Side-chain replacements in a nanobody designed against recombination endonuclease VII

The target is recombination endonuclease VII from Streptomyces, possibly just one domain of it. The site combines an N-terminal loop, neighbouring strands with exposed hydrophobic side chains, and part of a helix. All structures and binding effects described here come from computation, and none is an experimental result.

Target sequence: MNAHEMLPVPRAAGLAPERVTGKRCVWCGGADTVVLGPRLSVIGLALKRWHPRGCRPCTRREASRMHGIHITTCARCAHRDYCSDARALYELALYRQKSG

Starting nanobody (VHH): QLQLVESGGGLVQPGGSLRLSCEASGFTFSTYDMGWYRQAPGKQRELVAFIESSGSTAYADSVKGRFTISRDNAKNTVYLQMNSLRPEDTAIYYCAKLLGYDDNLSPGSAKYWGKGTPVTVSS

This is the structural model for those sequences.
Amino acid sequence: MNAHEMLPVPRAAGLAPERVTGKRCVWCGGADTVVLGPRLSVIGLALKRWHPRGCRPCTRREASRMHGIHITTCARCAHRDYCSDARALYELALYRQKSG
Amino acid sequence: QLQLVESGGGLVQPGGSLRLSCEASGFTFSTYDMGWYRQAPGKQRELVAFIESSGSTAYADSVKGRFTISRDNAKNTVYLQMNSLRPEDTAIYYCAKLLGYDDNLSPGSAKYWGKGTPVTVSS
């Protein structure tokens, strides 16, 4: 799974339209965003696929937060086995996956 | 200790009905959103139905009008009433506790999962 797609997003129903549409960072409303991938959420009483974006500082912060959650909830991580999802979240928190 | 225990699955003919139950323990059930997901053999897990702590609901297009999700907070239980069943509804059905801060219902986001209850619809 792409690490950007694993990042938790806030409830879309409470967000300004530009944060839902990806014009601004989903977490802070800032500009200069990167693609996070699709999400499936309730918007306007219907299940809708939407494509949030996040600025790099918020993306790094959320990747670090999700890494911490993932290592306590994933069976592979709990048994201390190699986990590609945990590695990808860790590297996203350090911006290493996107450096080219 | 957090537990989600699904029951009510089984073998049923096309057009039939089943009612699934998911009994929850180890957390404050009434404050969390809950979902039913399913995974057919060889396919990825998919959302079937979602219910907020407030009682508001949403459904996958494939089950809308046929399935009904409900909850009983006094019994710490979420239900899935499945009517007009079709062979393509054959899957293992999973109850899930959703995380309160992640507005993503896709199965790939972090959730707590039950063990699943199998449903077979055979013609």

Numbering is sequential along each chain, with no antibody scheme. At the start, the binder's CDR3 stretch Y101 to L105 lies against target P8 to A12 and R39 to S41, while binder Y101 and Y112 reach target helix residues I69 and T73. Binder D33 and E52 form salt bridges with target R11, and framework L47 rests on the target's L40 and L47. Each trial modifies the best binder so far, called the reference.

Trial 1. D102N/S109A, both in CDR3, is predicted to be harmful. In the reference, D102 lies against target P8 and hydrogen-bonds to the V9 backbone, while S109 has no stable partner. The variant cannot be placed reliably, so its contacts are unknown. Asparagine keeps the shape of aspartate, so the lost charge may matter.

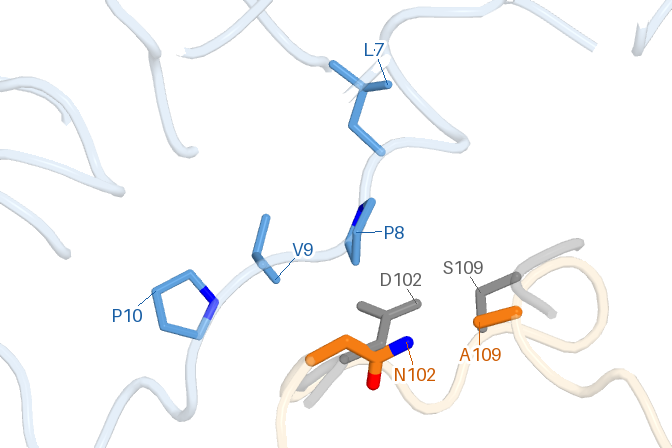
D102N/S109A is overlaid on the reference pose, with old side chains gray, new ones orange and target L7 to P10 blue. Each close-up shows one of several predicted models, with close polar atoms joined by dashes; a bond that most other predictions lack is treated as absent in the text.

Trial 2. F50G/Y59D in CDR2 underperforms badly in silico. Binder F50 covers target V42 and Y59 grazes target L47, but the variant has no dependable pose. Trading two aromatic rings for a glycine and a charge plausibly leaves this hydrophobic patch poorly covered.

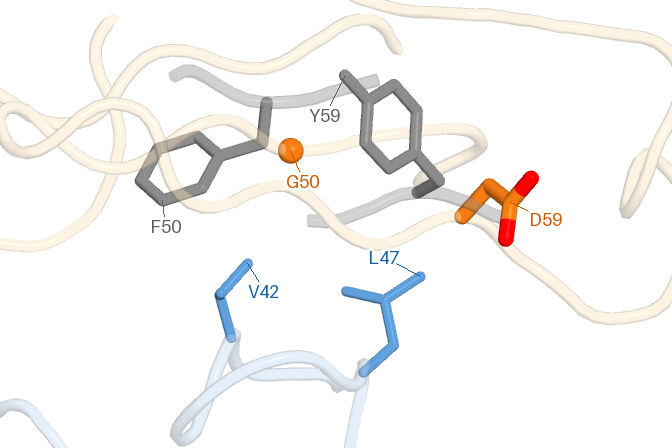
F50G/Y59D is shown beside target V42 and L47.

Trial 3. Y59N/L105I is predicted to be harmful. Binder L105 pairs its backbone with target L40 and also packs against it, whereas Y59 is peripheral. Isoleucine branches closer to the backbone and might disturb that pairing, but the variant's placement is uncertain and either replacement could be responsible.

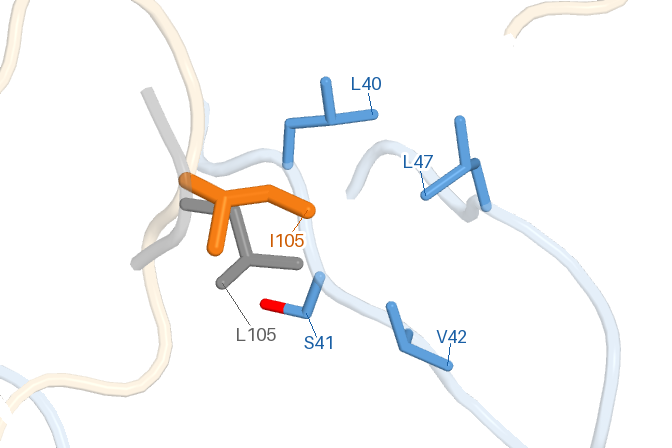
L105I is shown with target L40, S41, V42 and L47.

Trial 4. E52Q/D103W/N104W falls far below the reference in silico. Binder D103 nestles against target V9 to R11 and hydrogen-bonds with V9, A12 and S41. Its neighbour N104 meets target R39 and bonds to the L40 backbone. No clear pose emerges, but two tryptophans probably crowd this polar network, and glutamine cannot keep E52's salt bridge.

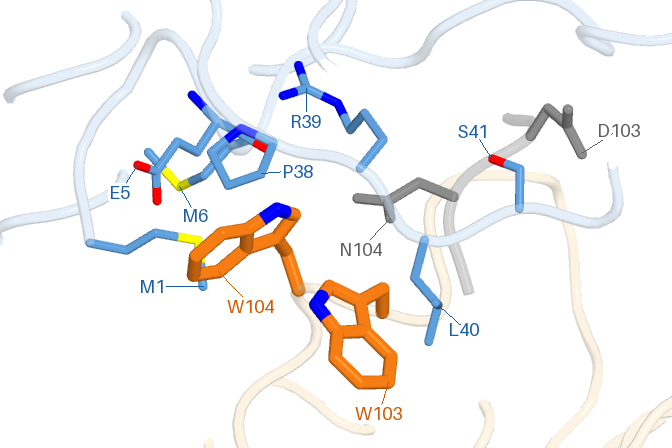
D103W/N104W is overlaid on the reference pose near target M1, E5, M6 and P38 to S41.

Trial 5. D33S/D103N is predicted to be very harmful. Both aspartates sit against target R11, with D33 of CDR1 forming a salt bridge, and the variant has no trustworthy placement. Since neither replacement adds real bulk, losing negative charge around the arginine is a reasonable explanation.

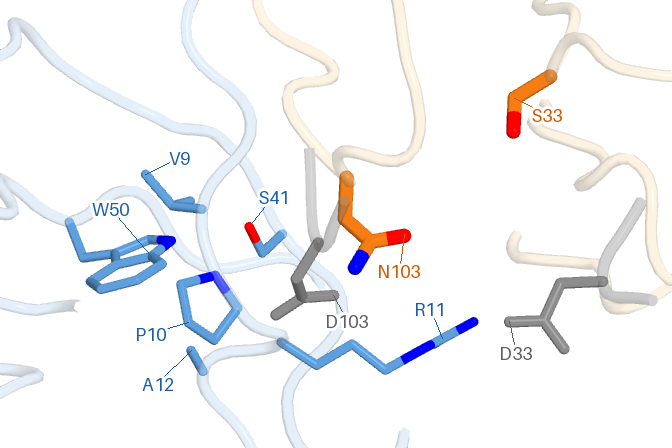
D33S/D103N appears with target V9 to A12 and S41.

Trial 6. With D102T/L105E, the binder underperforms by a wide margin in silico. The new contacts are unresolved. Glutamate would put a charge where leucine meets the nonpolar target L40, and threonine may not reproduce D102's hydrogen bond to target V9.

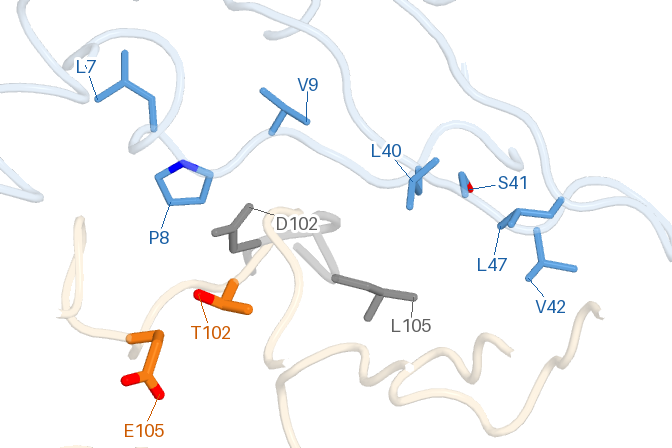
D102T/L105E is shown with target L7 to V9 and L40 to V42.

Trial 7. F50W/D103L is predicted to be strongly harmful, and no convincing complex results. Leucine has no polar side-chain atoms to take over D103's bond to the target A12 backbone. Tryptophan may also be too large for the space F50 occupies over target V42.

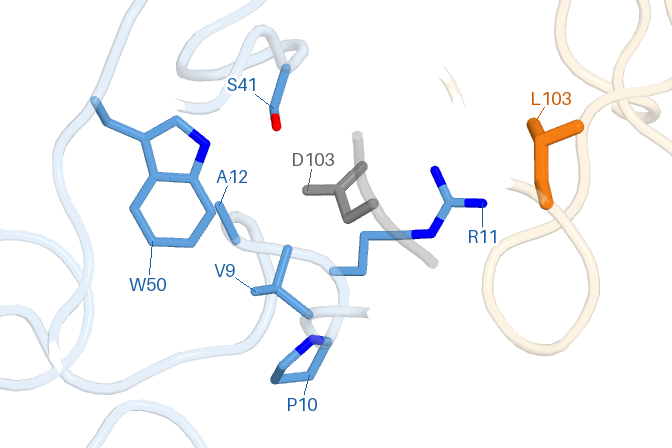
D103L is overlaid on the reference pose among target V9 to A12 and S41.

Trial 8. D102K/N104R underperforms severely in silico. Two short side chains that bond to the target backbone, at V9 and L40, become long cations. The pose is undetermined, but lost hydrogen bonds and repulsion from target arginines such as R39 are both plausible costs.

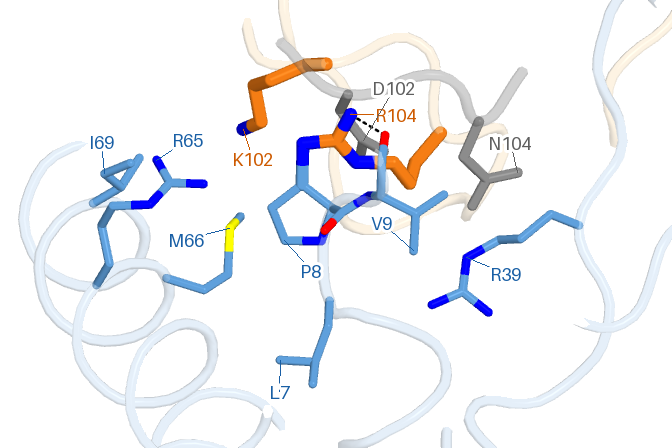
D102K/N104R appears near target P8, V9, R39 and R65.

Trial 9. S56I/S106F is predicted to be helpful and becomes the reference. In CDR3, S106 only brushes target R39 and L40, whereas F106 packs against P38, R39, L40 and R49. An aromatic ring suits proline, leucine and the long stems of arginines. In CDR2, I56 gains a light touch on target L45, where serine has no lasting contact. The contacts suggest F106 contributes more, though neither replacement is tested alone.

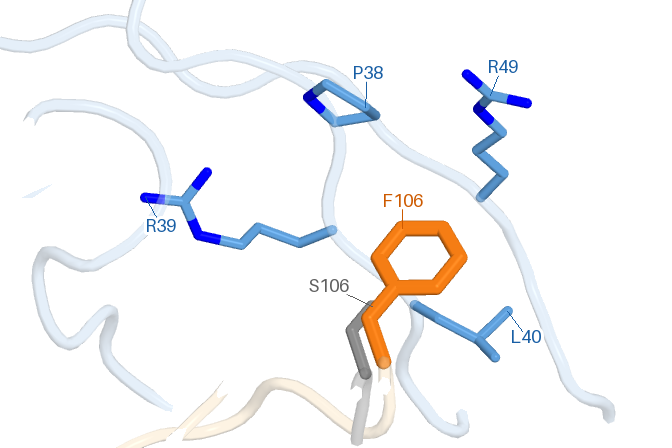
S106F is shown with target P38, R39, L40 and R49.

Trial 10. D33A/Y101F/L105F is predicted to be very harmful. Alanine removes a salt bridge to target R11, binder Y101 loses its hydroxyl near target I69, and a rigid ring replaces the leucine fitted against target L40 and S41. Without a reliable pose, it is unclear which matters most.

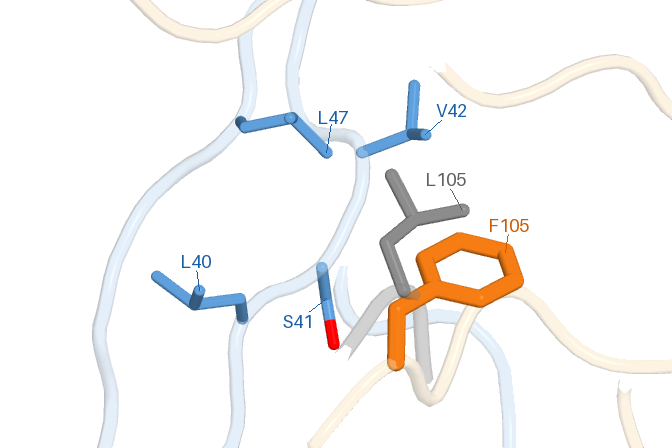
L105F appears beside target L40, S41, V42 and L47.

Trial 11. N104W/F106D greatly underperforms the reference in silico, and its position on the target is uncertain. Aspartate might seem a match for target R39 and R49, but it cannot supply F106's broad nonpolar face. Tryptophan probably also forfeits N104's hydrogen bond to target L40.

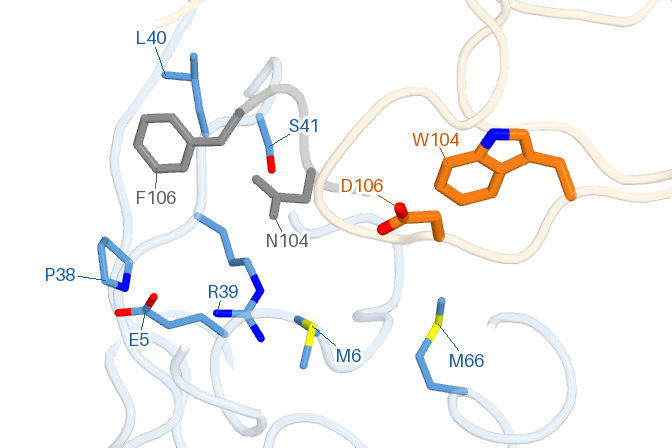
N104W/F106D is overlaid on the reference pose near target E5, M6, P38 to S41 and M66.

Trial 12. F50V/S109A outperforms the reference in silico, and both replacements carry forward. V50 only skims target V42 and L47, but binder A58 now packs against target V42 and A46. A smaller hydrophobic residue may let CDR2 settle closer. A109 picks up a faint contact with target M1, and its presence here points toward D102N as the problem in trial 1.

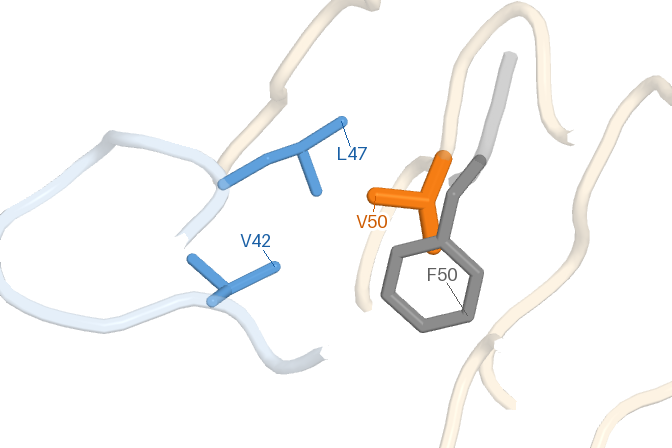
F50V is shown with target V42 and L47.

Trial 13. For N104V/L105F/A109T, the predicted effect is strongly harmful. No pose is well supported. Valine cannot make N104's side-chain bond to the target L40 backbone, and phenylalanine may crowd the pairing of binder L105 with the same residue. A109 has only its marginal contact with target M1 to lose.

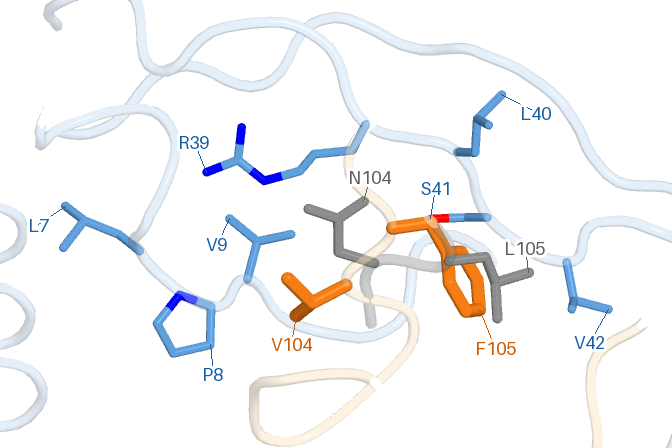
N104V/L105F appears with target L7 to V9 and R39 to V42.

Trial 14. V50I/Y101T/F106S underperforms heavily in silico. I50 keeps the same light contacts as valine. T101, however, only grazes target P8 and V9, where tyrosine packs against P8 and I69. S106 loses target P38 and retains only a faint touch on R39, L40 and R49. The missing aromatic packing is the likeliest cause.

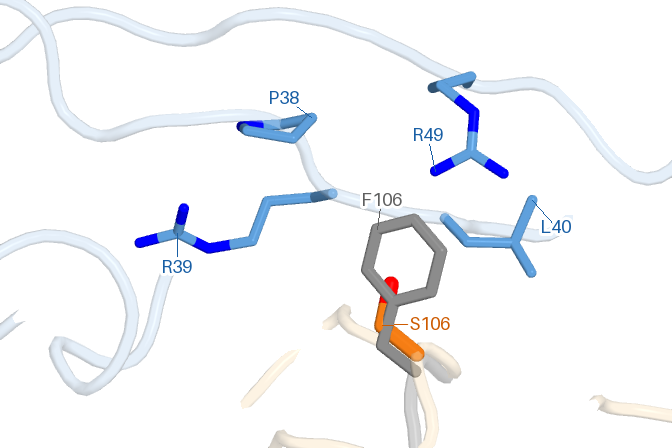
F106S is shown against target P38, R39, L40 and R49.

Trial 15. Y101W/D102L/F106K is predicted to be very harmful, and the variant cannot be positioned with confidence. Leucine gives up D102's hydrogen bond to target V9, and lysine would bring positive charge to target R39 and R49. Tryptophan may also fit less well than Y101 between target P8 and I69.

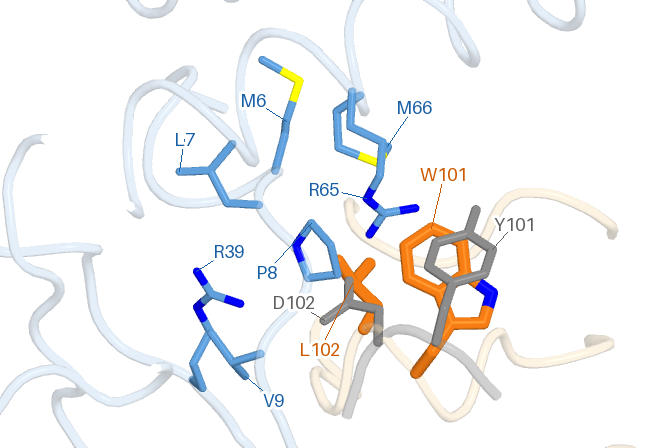
Y101W/D102L appears near target M6 to V9, R39, R65 and M66.

Trial 16. E52Y/L98S/A110M is predicted to be helpful, and all three are kept. E52's salt bridge gives way to a tyrosine that packs against target R11 and V42 and hydrogen-bonds to the V42 backbone, which may more than repay the lost charge. CDR3 positions 98 and 110 make no consistent target contact before or after. Binder K111 gains a hydrogen bond to target T73, though, so they may act indirectly through loop shape.

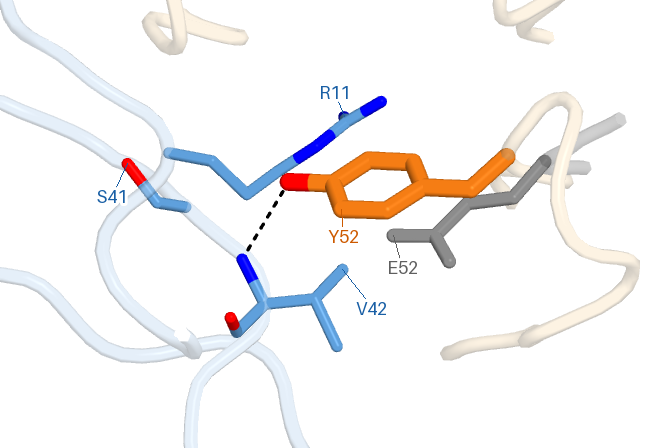
E52Y is shown with target R11, S41 and V42.

The best design overall comes from trial 16. It carries F50V/E52Y/S56I/L98S/S106F/S109A/A110M, far outperforms the start in silico and has a confidently predicted interface.

Final sequence: QLQLVESGGGLVQPGGSLRLSCEASGFTFSTYDMGWYRQAPGKQRELVAVIYSSGITAYADSVKGRFTISRDNAKNTVYLQMNSLRPEDTAIYYCAKSLGYDDNLFPGAMKYWGKGTPVTVSS

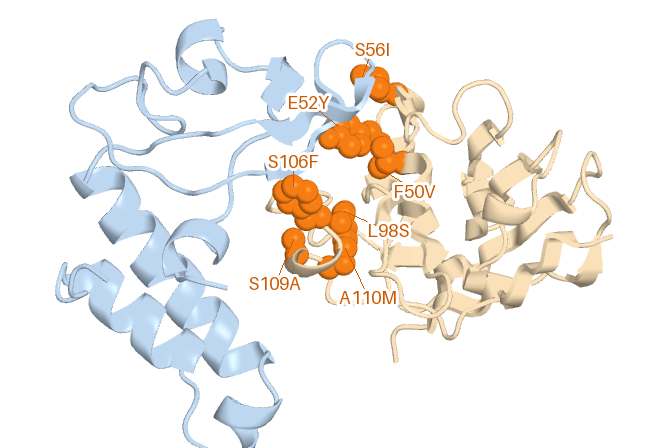
The whole final complex shows the target in pale blue and the binder in pale orange, with side chains that differ from the start as orange spheres.

So what does this target want? Replacements always come in groups here, so preferences at single positions are inferences. The predictions favor a CDR3 core that follows the target backbone: short hydrogen-bonding side chains at D102, D103 and N104, then L105 paired with target L40. They favor aromatic rings on both sides of that core, with Y101 against target P8 and I69, and F106 over target P38 to L40 and R49.

Around target R11, the favored combination is an acidic D33 and an aromatic, hydrogen-bonding Y52. The target's hydrophobic V42 and L45 to L47 are met by modest nonpolar binder residues: V50, I56, A58 and framework L47. The predictions argue against adding bulk or positive charge to the CDR3 core, stripping its hydrogen-bonding groups, neutralizing D33 and D103, or trading the flanking rings for small or charged side chains.